# Redesigning a minibinder for PhnH, one mutant at a time

The target is the bacterial phosphonate C-P lyase system protein PhnH.

Target sequence: MAVPLMSPQEERNHVTFTALMRALSHPGREQRLPDTGLAAFVAIGDALVDLETSYYTPHDALAAALVRTGARFLSPLQARYQFYPQLHDQHLDHLRVAPTGDYVAPEDSATLVVGCVIGSGPAVELRGPGIRSAIEVRIDGLPAAFWSLRAGTLRYPLGWDVFLVAGDRVIGLPRTTRVEMIE

Starting minibinder: GEHEEILKKLLEIFLEIPTGTPDIKKAKEELKDMPKVLFFKLAKMYARQKGVPVTREDLEKIYKAFKSN

All structures and binding effects here are computed, so experiments could tell a different story.

## Ile13 to Met, Lys41 to Arg and Arg56 to Leu

What happens when these binder residues change together? Ile13, in helix 1, lies against target Met21 and Arg22, with a backbone hydrogen bond to His26. Lys41, in helix 3, touches target Leu24, hydrogen-bonds to Thr111 and forms a salt bridge with Asp161. Arg56, in helix 4, meets target Ala105 and pairs with Glu107.

The mutant comes out behind in the prediction, so the starting design remains the incumbent, the best so far. Met13 and Leu56 make no lasting contact, while Arg41 keeps the polar links but loses the packing. The combined losses probably matter, though no single substitution can be blamed.

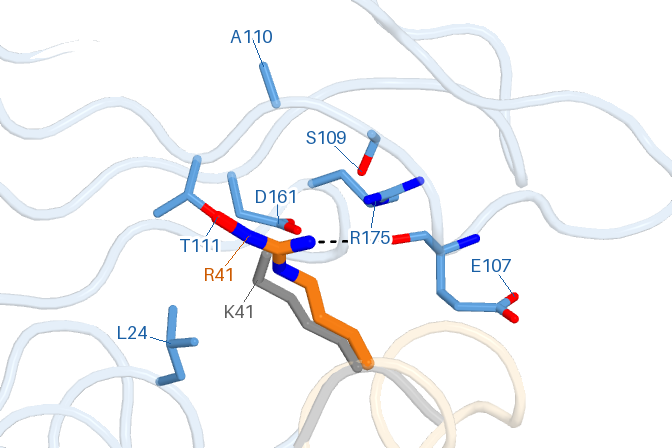
Binder Lys41 to Arg, with the old side chain gray, the new one orange, and target residues including Leu24, Thr111 and Asp161 blue. Throughout, dashed lines are the polar contacts of just the one model drawn; the text counts only contacts that most of the models share.

## Gln49 to His

Does a ring make a difference at binder position 49? Gln49, in helix 3, rests against target Phe17.

Computed binding holds level, and the incumbent stays. Histidine touches the same phenylalanine, apparently an even trade.

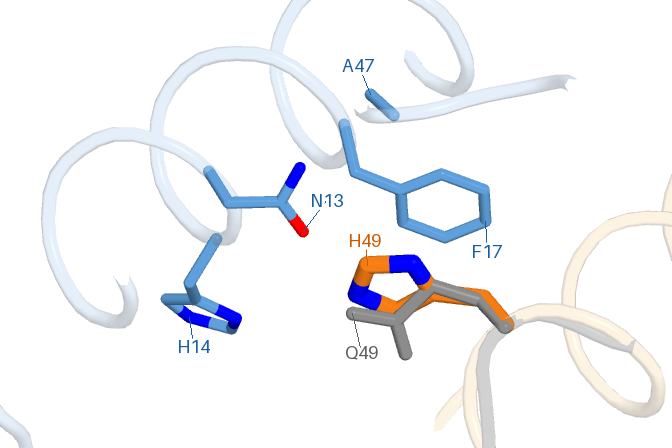
Binder Gln49 to His near target His14 and Phe17.

## Pro35 to Asp

How does a charge fare in the binder loop before helix 3? Pro35 sits against target Pro129 and Thr176.

The mutant ranks about the same and is set aside. Asp35 keeps Thr176 and trades Pro129 for a hydrogen bond and packing with target Tyr156. Binder Met34 reaches target Ser25, and binder Leu38 takes up target Leu24 as binder Met45 leaves it. Gains and losses may cancel.

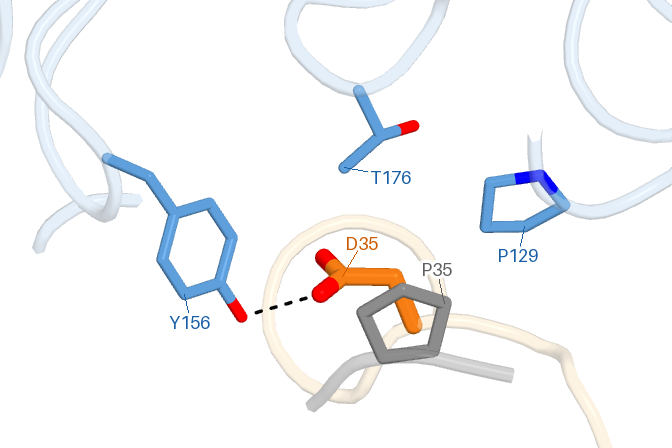
Binder Pro35 to Asp beside target Pro129, Tyr156 and Thr176.

## Met45 to Leu

What does a branched side chain do in the middle of helix 3? Binder Met45 covers a hydrophobic patch of target Phe17, Met21 and Leu24.

The prediction is essentially unchanged, and methionine stays. The shorter leucine misses Leu24 but still meets Phe17 and Met21, which seems to be enough.

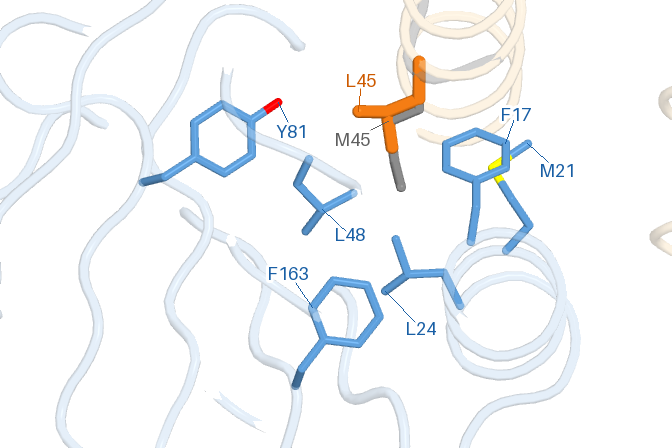
Binder Met45 to Leu among target Phe17, Met21 and Leu24.

## Lys32 to Pro

Does proline affect this binder loop? Lys32 has no consistent partner on the target.

Computed binding neither rises nor falls appreciably, so lysine remains. Pro32 meets target Gly130, perhaps too small a contact to count.

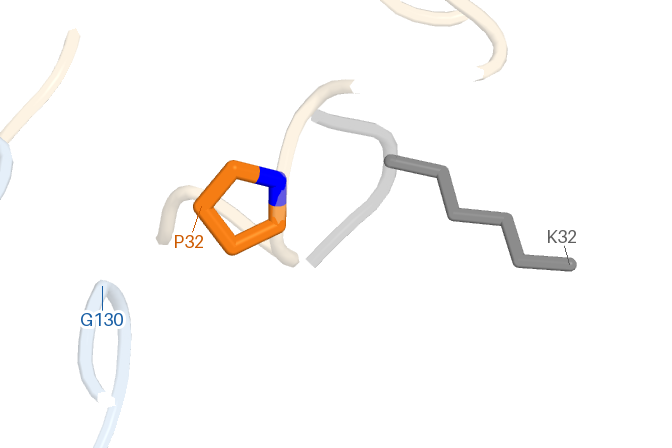
Binder Lys32 to Pro near target Gly130, with the old binder laid onto the new pose.

## Phe14 to Lys, Met45 to Phe and Gln49 to Glu

How do new charges combine with a relocated aromatic ring? Binder Phe14, in helix 1, touches target Ser25 and makes a backbone hydrogen bond to His26. Binder Met45 covers target Phe17, Met21 and Leu24, and binder Gln49 shares Phe17.

The combination is computed to be unfavorable and is dropped. Lys14 loses hold of the target, Phe45 extends its reach to target Leu48 and Tyr81, and Glu49 stays on Phe17. Binder Tyr46 meets target Met21, while binder Lys41 ends up near the similarly charged target Arg175. Placing charges beside a hydrophobic patch may cost more than the extra packing returns, but the effects cannot be separated.

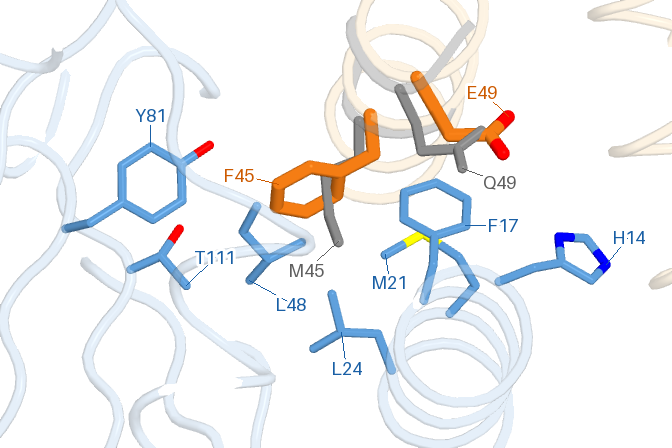
Binder Met45 to Phe and Gln49 to Glu, with target Phe17, Met21, Leu24, Leu48 and Tyr81.

## Lys9 to Arg

Does the kind of positive charge matter here? Binder Lys9, in helix 1, makes no persistent target contact.

The two rank about equally, and lysine stays. Arginine finds no partner either, so the target presumably sees little difference.

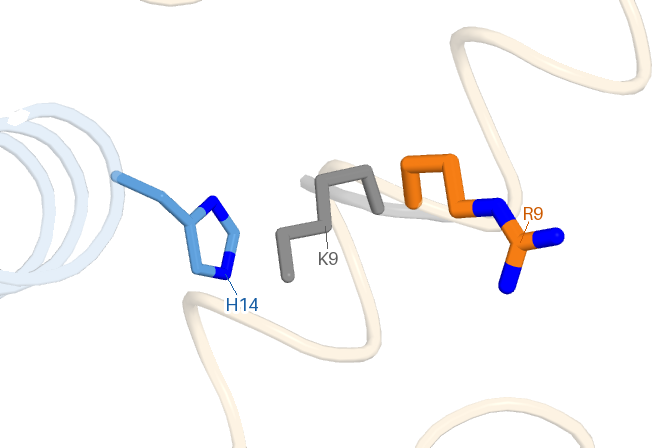
Binder Lys9 to Arg near target His14.

## Ile13 to Gln

What if binder position 13 turns polar? Isoleucine lies against target Met21 and Arg22, its backbone bonded to His26.

Predicted binding is about level, leaving the incumbent in place. Gln13 only grazes target Thr18 and Arg22, which suggests that isoleucine's contacts contribute little.

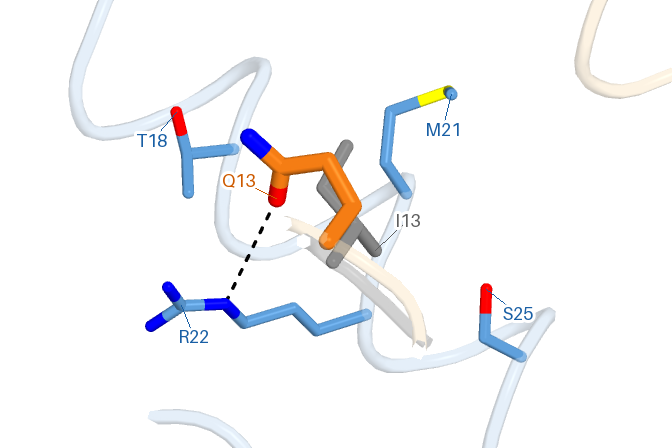
Binder Ile13 to Gln beside target Thr18, Met21 and Arg22.

## Ile62 to Met

What does a substitution away from the interface do? Binder Ile62, in helix 4, has no regular contact with the target.

Computed binding goes up, and this mutant becomes the incumbent. Met62 also stays clear of the target. Binder Met34 gains target Ser25, while binder Ile13, Met45 and Arg56 lose their packing with target Met21, Leu24 and Ala105, respectively. These contacts do not explain the gain; flexible methionine may change how the binder's helices settle together.

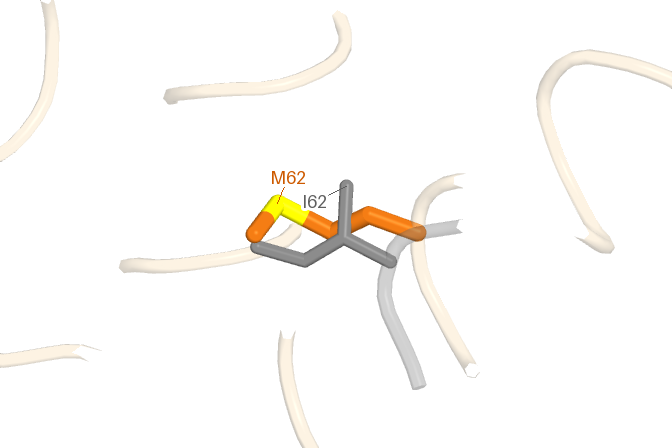
Binder Ile62 to Met, with no target residue close enough to draw.

## Arg56 to Lys

Is lysine interchangeable with arginine in helix 4? Binder Arg56 now hydrogen-bonds to the backbone of target Val104 and forms a salt bridge with Glu107.

The ranking hardly moves, and arginine is retained. Lys56 keeps the hydrogen bond without the salt bridge, so that pairing looks dispensable, perhaps because binder Lys44 also engages Glu107.

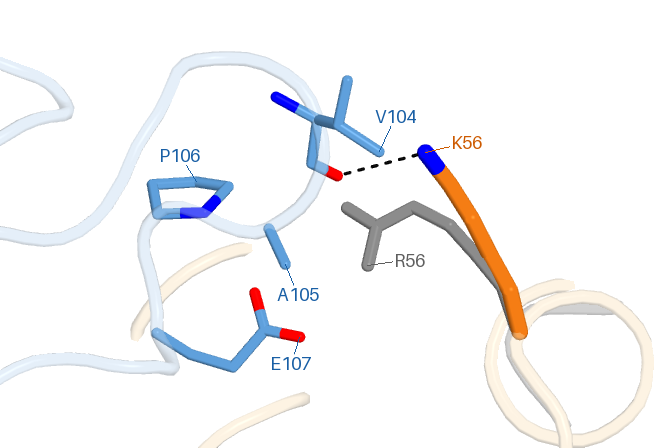
Binder Arg56 to Lys beside target Val104, Ala105 and Glu107.

## Glu12 to Asp

Does the length of this acid matter? Binder Glu12, in helix 1, just brushes target Arg22.

The prediction shows no real change, so glutamate stays. Asp12 is equally peripheral, with the same faint contact.

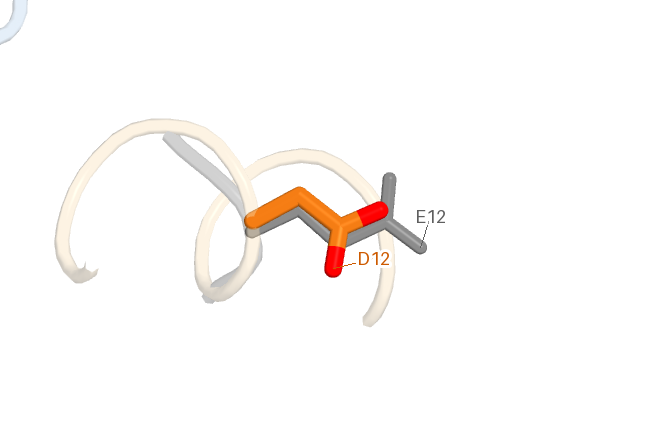
Binder Glu12 to Asp, with no target residue near enough to show.

## Glu12 to Gln

What about removing the charge? Glutamine keeps the shape of binder Glu12, which skims target Arg22.

This mutant also ranks level and is left aside. Gln12 skims the same arginine, suggesting that neither charge nor length counts for much here.

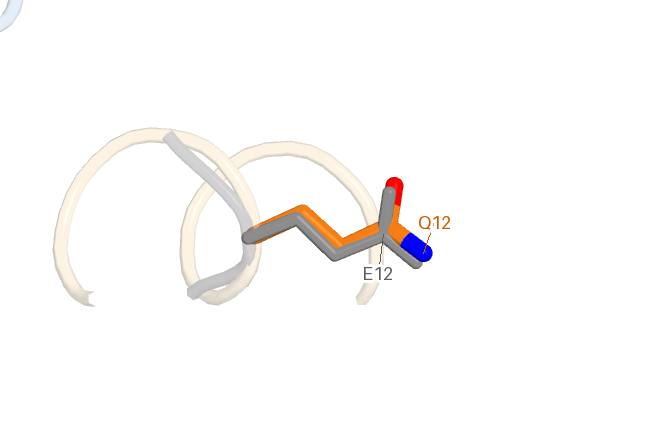
Binder Glu12 to Gln, with no target residue in drawing range.

## Pro18 to Ser

What happens when the end of helix 1 loses a proline? Binder Pro18 has no stable target contact.

The mutant comes out ahead in the prediction and takes over as incumbent. Ser18 lightly touches target Met21, Arg22, Ser25 and His26, and its neighbors rearrange. Binder Phe14 leaves target Ser25 and His26 for Met21, binder Ile17 settles against target Thr18 and Met21, and binder Ile13 loses a backbone hydrogen bond to target Arg22. Removing proline's rigid ring plausibly lets this helix bring its hydrophobic side chains onto Met21.

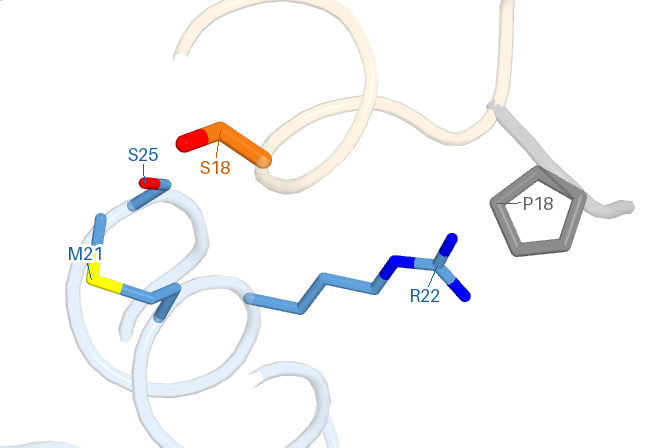
Binder Pro18 to Ser near target Met21, Arg22 and Ser25, with the old binder laid onto the new pose.

## Pro35 to Asp, with Ser18 and Met62 present

How does aspartate behave in this background? Binder Pro35 still rests against target Pro129 and Thr176.

Computed binding stays about where it was, and proline remains. Asp35 again bonds to target Tyr156 and touches Thr176. Binder Lys41 regains target Leu24 and sheds a close approach to Arg175, yet these attractive-looking changes bring no clear benefit.

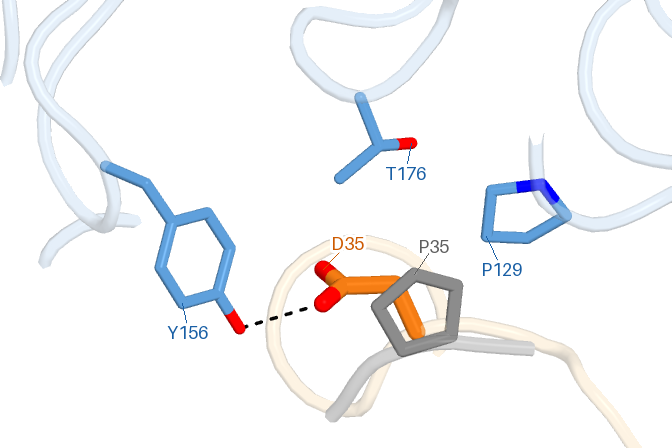
Binder Pro35 to Asp with target Pro129, Tyr156 and Thr176.

## Gln49 to His, with Ser18 and Met62 present

Does the background matter for histidine? Binder Gln49 still leans on target Phe17.

The prediction is a near tie, so the incumbent stands. His49 simply inherits the contact, probably adding nothing that glutamine lacks.

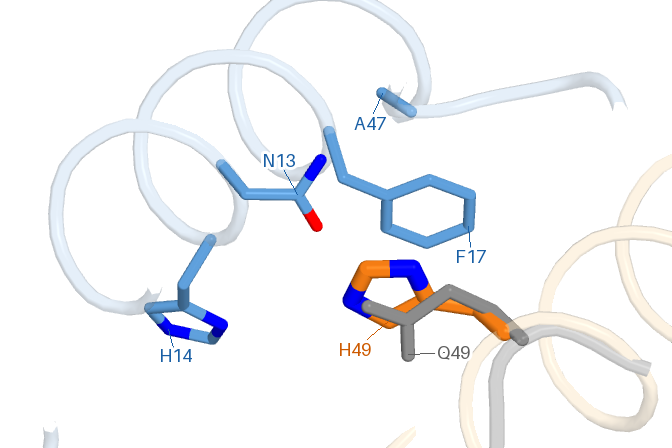
Binder Gln49 to His alongside target His14 and Phe17.

## Pro35 to Asp, Tyr46 to Val and Gln49 to His

What do those substitutions do alongside a smaller residue in helix 3? Binder Pro35 touches target Pro129 and Thr176, while binder Tyr46 and Gln49 both lie against target Phe17.

This mutant ranks higher, and all three substitutions carry forward. Asp35 bonds to target Tyr156, Val46 meets target Phe17 and Met21, and His49 now adds a hydrogen bond and packing with target His14. Binder Ile17 spreads to target His14 and Phe17, binder Ser18 bonds to target Ser25, and binder Lys41 no longer crowds target Arg175.

Removing the bulky tyrosine may let neighboring residues fit more closely. Asp35 and His49 are each neutral alone, but Val46 is never tested by itself, so the gain belongs to the combination.

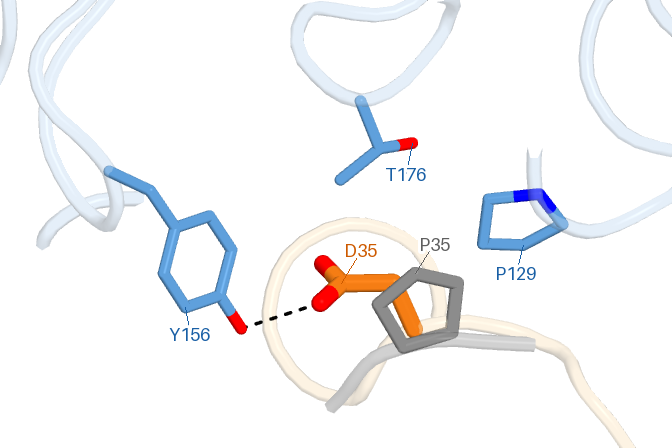
Binder Pro35 to Asp, shown with target Pro129, Tyr156 and Thr176.

## Lys9 to Met

What does a hydrophobic side chain do at binder position 9? Lys9 still makes no sustained contact with the target.

Computed binding goes down, and lysine is kept. Met9 does reach target His14 and Phe17, so added contact is no guarantee of improvement. Since arginine was tolerated earlier, the position may prefer a charged residue, or methionine may compete with binder residues already using that patch.

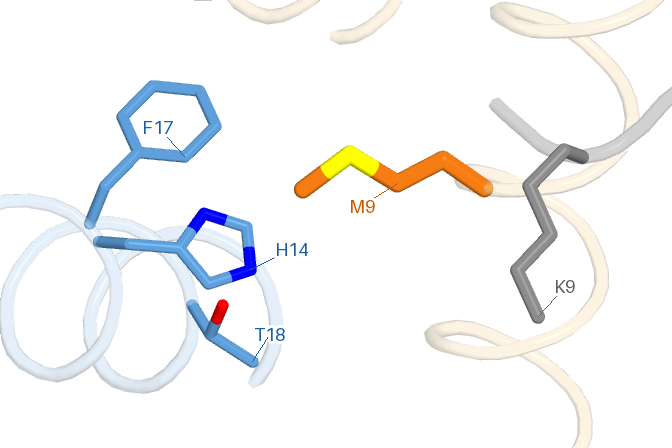
Binder Lys9 to Met near target His14, Phe17 and Thr18, with the old binder laid onto the new pose.

## The resulting design

The best design carries Pro18 to Ser, Pro35 to Asp, Tyr46 to Val, Gln49 to His and Ile62 to Met. It ranks far higher than the start, with a confidently predicted interface.

Final sequence: GEHEEILKKLLEIFLEISTGTPDIKKAKEELKDMDKVLFFKLAKMVARHKGVPVTREDLEKMYKAFKSN

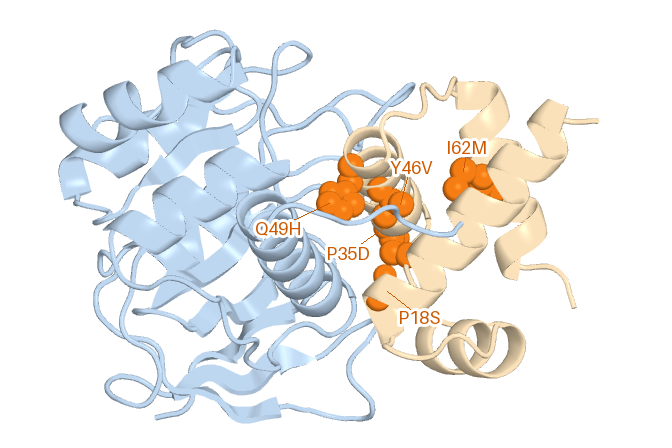
The final complex, with the target pale blue, the binder pale orange and the substituted side chains as orange spheres.

## What PhnH wants from a binder

The predictions favor hydrophobic cover for target Phe17, Met21 and Leu24, supplied by binder Phe14, Ile17, Leu38, Leu42, Met45 and Val46. Leucine also serves at position 45. Binder Val37 and Phe40 extend the packing to the target loop around Glu107.

The modelled interface also pairs positive side chains with the target's acids: binder Lys41 with Asp161, Lys44 with Glu107 and Asp108, Arg48 with Asp50, and Arg56 with Glu107, though lysine does as well at 56. Around the rim, binder Ser18, Asp35 and His49 hydrogen-bond to target Ser25, Tyr156 and His14, respectively. Serine is favored over proline at binder position 18, methionine over isoleucine at 62, and Val46 together with Asp35 and His49.

The predictions argue against methionine at binder position 9, against changing Ile13, Lys41 and Arg56 together to Met, Arg and Leu, and against combining Lys14 and Glu49 with Phe45. They reward the overall fit of the binder more reliably than any single added contact.